The target was the transport-associated OB type 1 domain-containing protein from Sulfurovum.

Target sequence: MSRIIATIKKIESIDSLNVVTFVANGSRLTMVSLELGEDISLGRSVTLSCKPTSVALAKPEILQDDMQMLLSYANQITVTITSIDKGRLLSSVLLRFGDATLEALIITASLERMGFEAGDTAVALIKVSDLSILEVLDA

Starting nanobody, numbered sequentially along the chain: EVQLVESGGGLVQTGDSLRLSCAASGSDDDVYDMAWFRQAPGKQRELVARVAPNGITYYADFAKVRFTISRDTAKQTVYLQMSSLRPEDTAVYYCAVFDNGRRYWGQGTQVTVSS

Modelled complex:
Amino acid sequence: MSRIIATIKKIESIDSLNVVTFVANGSRLTMVSLELGEDISLGRSVTLSCKPTSVALAKPEILQDDMQMLLSYANQITVTITSIDKGRLLSSVLLRFGDATLEALIITASLERMGFEAGDTAVALIKVSDLSILEVLDA
Amino acid sequence: EVQLVESGGGLVQTGDSLRLSCAASGSDDDVYDMAWFRQAPGKQRELVARVAPNGITYYADFAKVRFTISRDTAKQTVYLQMSSLRPEDTAVYYCAVFDNGRRYWGQGTQVTVSS
């Protein structure tokens, strides 16, 4: 489970549906949840989590044109690849996102096709339903 | 809504250097990527360079050696330092901000490089 420390910037709710916007490491992140804890409020710091299987990678070339605007991912964050542990079928890609470390599990064939190496810039794609608040942080 | 004002364009000679500036205003914070794009007459707008608030940068291949993007977070300003300018760098240079699914453009600043 990858962990990201974030600050709550906006909460939009209709009935049980909540759309929460955060700031983390210089980027905005968005989460959708049907339940929010009672201590979730603007300005609070939280730990966000996401599964490695929920992190997709795009080549940084999507930053060159309007391709980002064609994708429904609200979370498109620029990251640096720090290491690659290549397996026979699945590969683990470690990513740096400010002071956070993320992990992406990628089918090895896809990783090889894309040609990623440690040190490369990439764009991590995370669905709004694939982020969750793990805990609310005290000051 | 973010408003962007570019400056620093002008007429220069081949081999000269030029620094473009772009100030952003109207945002509550500084959590957006900033970028420079350019558009030569009759061509599509293309990315030159992009910088995240945390300092991660991305450059188009043509810009990697000769151009440097940087930002001053306190001033909400992005810079493009251009060196060894060539006539093919002649274009309108646009500042852009990417704010969580929205993109804002400046009005552009003309850079003309004479031979």

Every structure and every change in binding came from prediction, and none was measured.

## Trial 1

In the predictions, Y32F + I56F + R103S appeared to compromise binding. These swaps removed a hydroxyl in the binder's CDR1, added a ring in CDR2 and took a positive charge from CDR3. Neither the starting design nor this variant could be placed reliably on the target, so no contacts explained the loss.

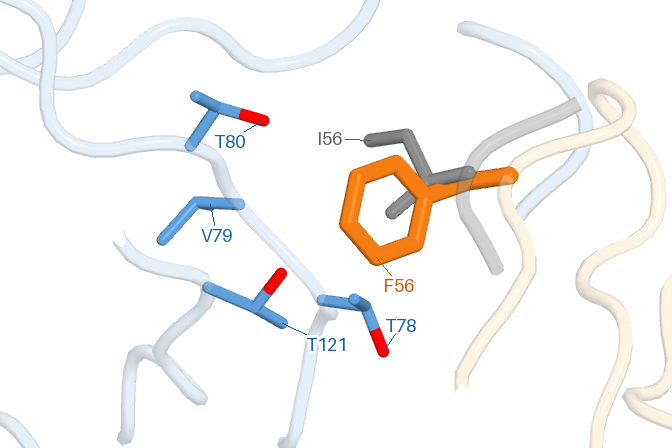
I56F near target T78, V79, T80 and T121, with the old side chain gray, the new one orange and the target's residues blue. Dashes in these pictures mark polar contacts in a single prediction; the text goes by what most predictions agree on, which may be fewer bonds.

## Trial 2

With D99T + N100I + G101S, the binder was expected to grip the target worse. This stretch of CDR3 lost an acid and a flexible glycine and gained a hydrophobic side chain. Its position on the target remained uncertain, as did the cause of the decline.

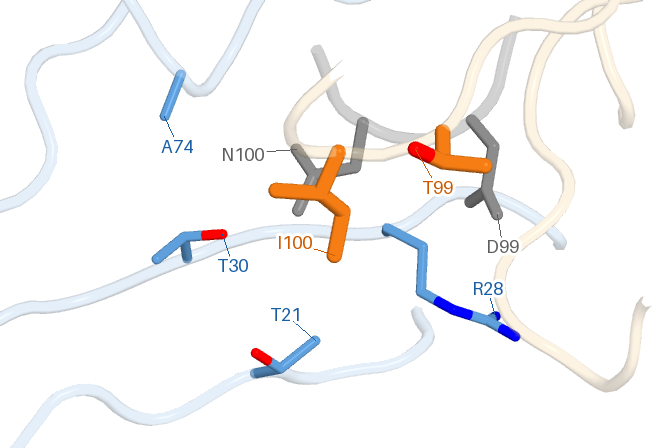
N100I and D99T with target T21, R28, T30 and A74.

## Trial 3

F98H left the modelled complex about as stable as before. A smaller, more polar ring in CDR3 brought no dependable binding arrangement, and the starting design remained the parent sequence.

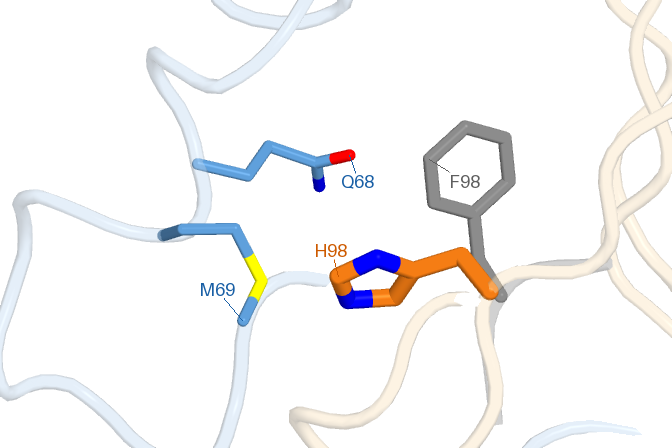
F98H with target Q68 and M69.

## Trial 4

The model said V31E + N100D + R103L weakened the interface. Adding acids to CDR1 and CDR3 while removing an arginine made the binder more negative. Without a trustworthy structure, I couldn't tell whether charge was responsible.

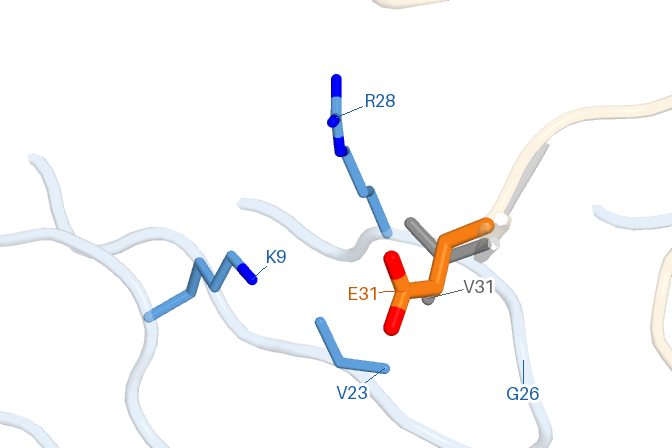
V31E with target K9, V23, G26 and R28.

## Trial 5

The D29E + R50V + N100E variant was predicted to bind less strongly than the parent sequence. It had a longer acid in CDR1, one less arginine in CDR2 and a new acid in CDR3. Again, there were no reliable contacts to interpret.

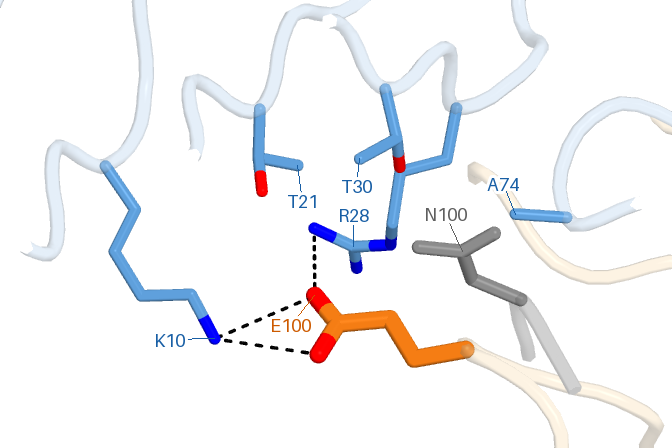
N100E with target K10, T21, R28, T30 and A74.

## Trial 6

By the calculations, D33Q + I56D + Y58W appeared to hurt binding. CDR1 lost a charge, while CDR2 traded a hydrophobic side chain for an acid and gained a larger ring. The binder still had no clear placement, so the loss went unexplained.

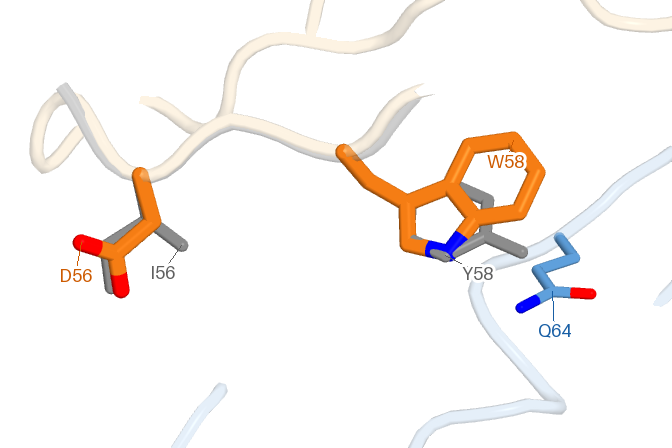
Y58W and I56D with target Q64, the old binder laid onto the new pose.

## Trial 7

With V31Y + F98Y + N100E, the binder was predicted to grip the target better, and it settled into a credible position. In CDR1, Y31 lay against target V23, G26 and R28, and its backbone hydrogen-bonded to R28. In CDR3, Y98 only grazed the target's helical L63, Q68 and M69, while E100 brushed K10 and R28.

A broad ring suits a surface formed by a valine, a glycine and the hydrocarbon stem of an arginine. That made Y31 a plausible contributor, although the swaps arrived together and none could take the credit. This variant became the parent sequence.

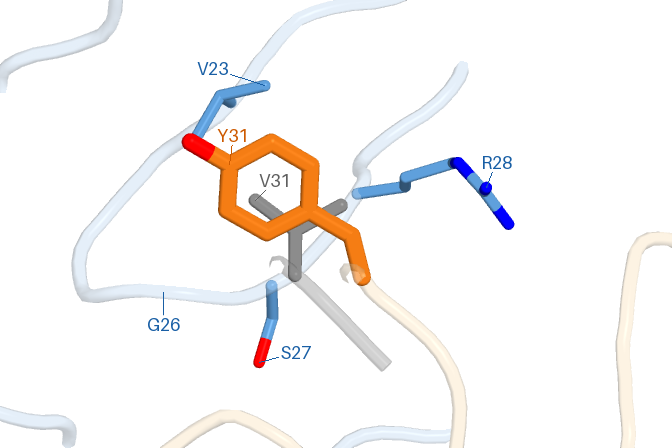
V31Y with target V23, G26, S27 and R28.

## Trial 8

D29N + Y31S + E100K greatly destabilized the predicted complex. The binder's D29 had formed salt bridges with target K9 and R28, Y31 had covered the neighboring surface, and E100 had sat near K10 and R28. After the swaps, the binder could no longer be positioned with confidence. Removing acids and adding a lysine beside this positive patch probably hurt, and losing the ring may have too.

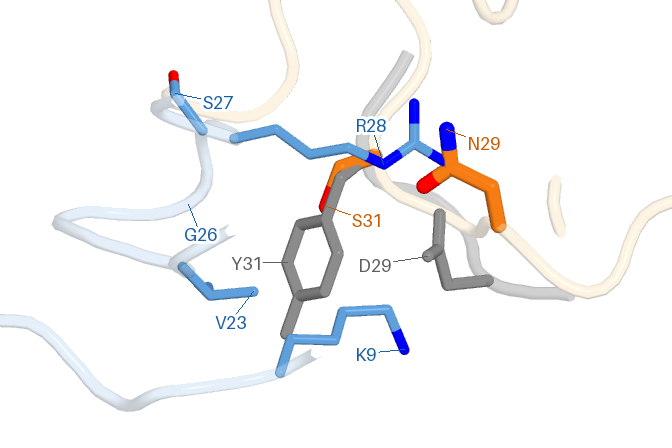
Y31S and D29N with target K9, V23, G26, S27 and R28, the variant laid onto the earlier design's pose.

## Trial 9

According to the model, Y31D + P53S + R103K left the interface about as strong. D31 gave up the tyrosine's contacts with target V23 and G26 but formed salt bridges with K9 and R28. In CDR2, where proline had only skimmed target G26 and S27, S53 hydrogen-bonded to the G26 backbone and to S27. In CDR3, K103 kept the arginine's salt bridge to target D66 but lost the one to D65.

Binder A52 also came to rest on target T78, and binder E100 paired with R28. Gains and losses may have cancelled, and the parent sequence stayed as it was.

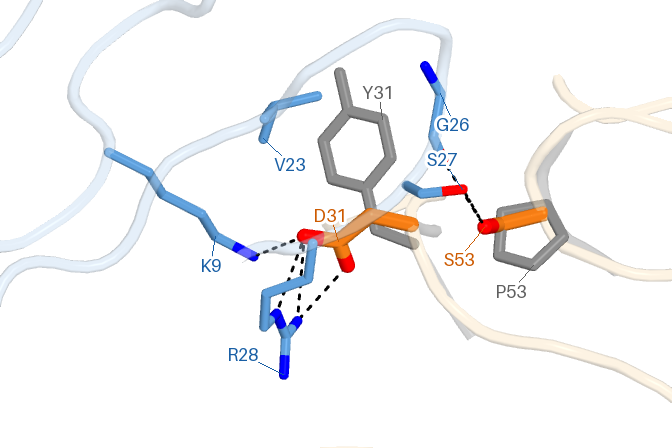
Y31D and P53S with target K9, V23, G26, S27 and R28.

## Trial 10

The Y31I variant was predicted to bind about as strongly as the parent sequence. Isoleucine still pressed against target V23 and R28 and touched S27 in place of G26, though the backbone hydrogen bond to R28 was gone. Covering this surface apparently did not require a ring. Tyrosine was retained.

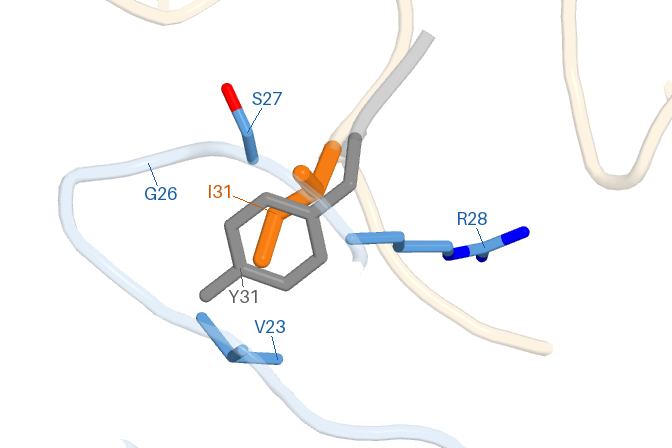
Y31I with target V23, G26, S27 and R28.

## Trial 11

In the modelling, Y58S appeared to compromise binding. This CDR2 tyrosine had nestled against the target's helical P60, L63 and Q64 and hydrogen-bonded to Q64. With serine, the binder's placement became uncertain. Serine kept a hydroxyl but probably lacked the reach and nonpolar bulk to engage the helix.

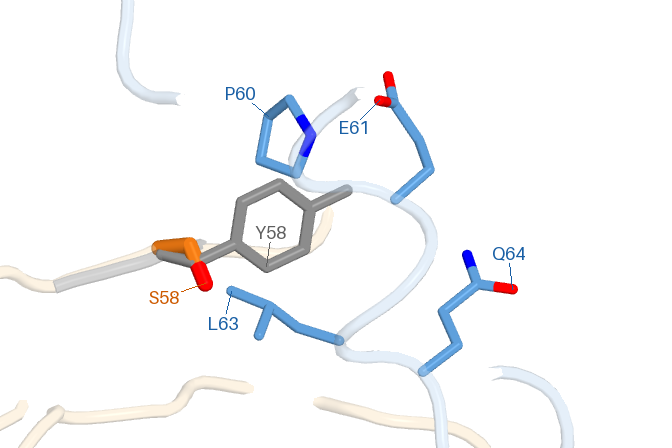
Y58S with target P60, E61, L63 and Q64.

## Trial 12

With Y31H, the binder was expected to grip the target about the same. Histidine preserved the packing against target V23, G26 and R28 and the backbone hydrogen bond to R28. It added a hydrogen bond to the G26 backbone without evident benefit. Position 31 seemed to accept several fairly large side chains, and tyrosine stayed.

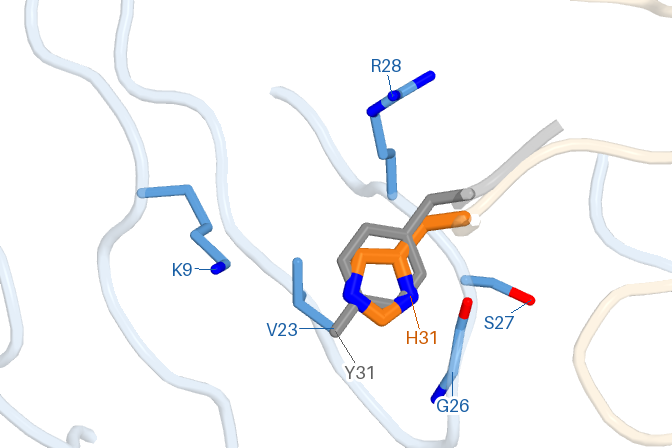
Y31H with target K9, V23, G26, S27 and R28.

## Trial 13

P53S greatly stabilized the modelled complex and was carried into the parent sequence. Proline, which cannot donate a hydrogen bond, had made only glancing contact with target G26 and S27. Serine hydrogen-bonded to the backbone of G26, in a target loop. Its binder neighbors gained contacts too, A52 against target T78 and N54 against G26.

A small polar residue seemed to let CDR2 seat more closely. Because this same swap had brought no net gain in trial 9, its companions there, Y31D and R103K, had probably offset it in some way.

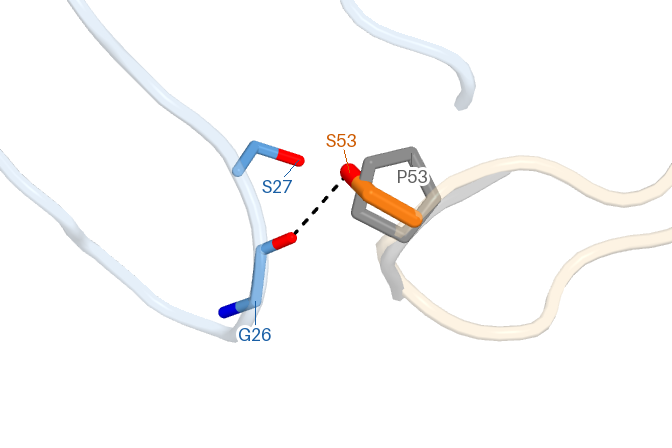
P53S with target G26 and S27.

## Trial 14

The model said S53N weakened the interface severely. Asparagine kept the hydrogen bond to the target's G26 backbone and even packed against that residue, while binder E100 gained contact with R28. However, binder A52 lost its contact with T78, and N54 lost its contact with G26. The larger side chain probably propped CDR2 away from the surface, suggesting that serine's size mattered along with its hydrogen bond.

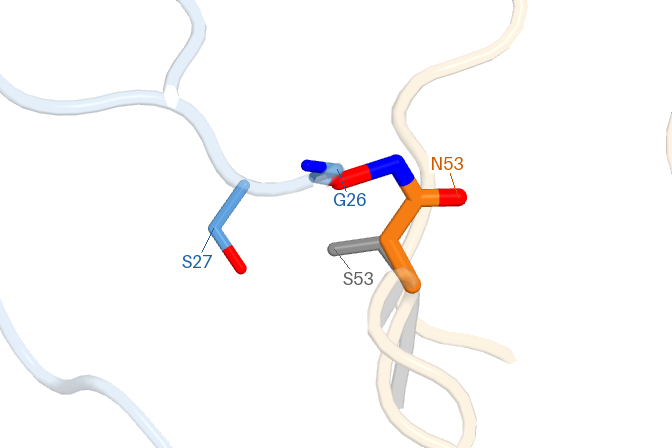
S53N with target G26 and S27.

## Trial 15

The Y58I + R102K + R103K variant was predicted to bind more strongly than the parent sequence, and replaced it. I58 gave up the tyrosine's contacts with target P60 and Q64, kept L63 and reached T121 on a strand. Set beside the serine result, this suggested that position 58 needed nonpolar bulk more than a hydroxyl.

In CDR3, K102 remained at the fringe of target M69, as arginine had. K103 lost the arginine's hydrogen bond to the target's D65 backbone but kept the salt bridge to D66 and packed against it. Binder Y98 now hydrogen-bonded to D66 and leaned on it too, while binder R50 lost a hydrogen bond to Q68. The gain could not be assigned to any one swap.

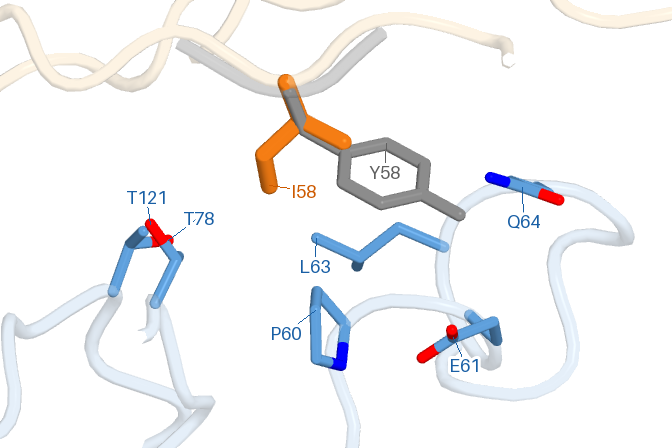
Y58I with target P60, E61, L63, Q64, T78 and T121.

## Trial 16

By the predictions, K103E appeared to compromise binding. The lysine's salt bridge with target D66 gave way to an acid facing an acid, and binder Y98 lost its packing against M69. Binder R50 regained its hydrogen bond to Q68, which evidently did not compensate. Charge repulsion was the likely cause, and lysine stayed.

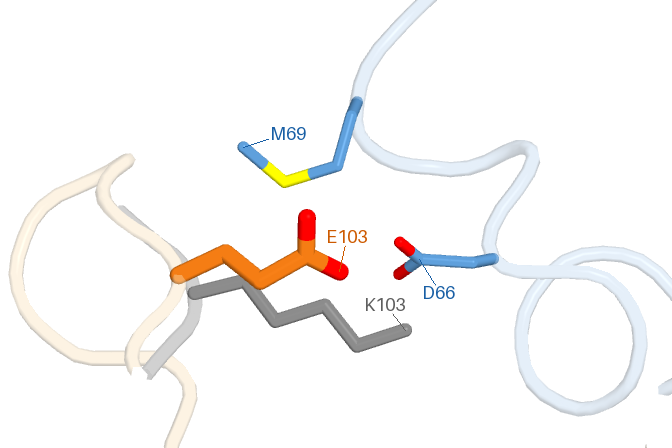
K103E with target D66 and M69.

## Trial 17

With Y98L + E100N + K103R, the binder was predicted to grip the target far worse. Y98 had hydrogen-bonded to target D66 and packed against D66 and M69, whereas leucine made no lasting contact. N100 lost even the glutamate's light touch on K10 and R28. R103 kept the D66 salt bridge and restored the hydrogen bond to the D65 backbone.

Binder R50 gained hydrogen bonds to Q68 and the L63 backbone, but A52 came off T78. Losing the tyrosine was a plausible cause of the decline, though no variant tested that alone.

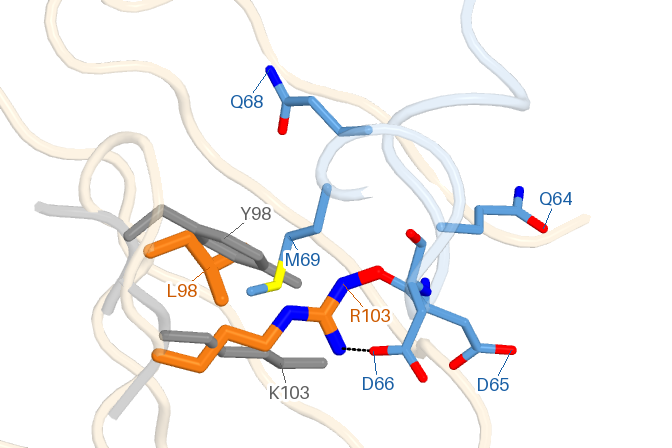
K103R and Y98L with target Q64, D65, D66, Q68 and M69.

## The final design and what the target favored

The best design came from trial 15 and carried V31Y + P53S + Y58I + F98Y + N100E + R102K + R103K. It was predicted to bind far better than the starting nanobody, with moderate confidence in the modelled interface.

Final sequence: EVQLVESGGGLVQTGDSLRLSCAASGSDDDYYDMAWFRQAPGKQRELVARVASNGITIYADFAKVRFTISRDTAKQTVYLQMSSLRPEDTAVYYCAVYDEGKKYWGQGTQVTVSS

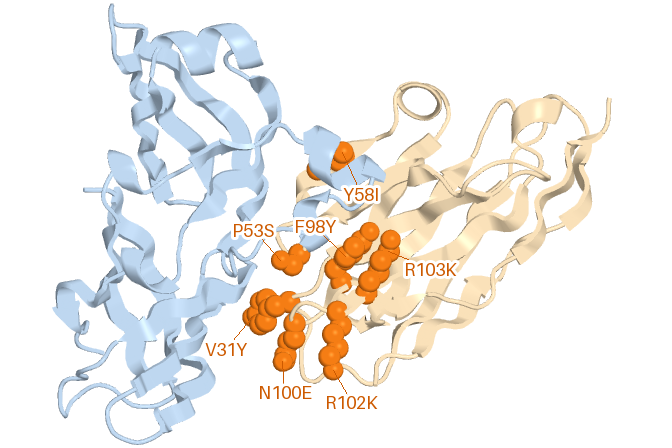
The whole final complex, with the target pale blue, the binder pale orange and the side chains that differ from the start as orange spheres.

The predictions favored matching charges at separate patches. Binder D29 met the target's positive K9 and R28, and D99 also paired with R28. At the target's D66 loop, a positive side chain was preferred at binder position 103, alongside Y98, whose hydroxyl and ring suited D66 and M69.

They also favored a close fit around the target's G26 loop. Tyrosine, histidine and isoleucine served about equally at binder position 31. Position 53 had the clearest preference, for a small serine that bonded to the G26 backbone while leaving A52 against T78 and N54 against G26. Further along, binder I56 covered target T78 and V79, I58 supplied nonpolar bulk against L63 and T121, and R50 and framework L47 rested on L63 and Q64.

The single swaps argued against proline or asparagine at binder position 53, serine at 58 and an acid at 103. Less certainly, the combined swaps argued against stripping acids from beside the target's positive patch or giving up the tyrosine at 98.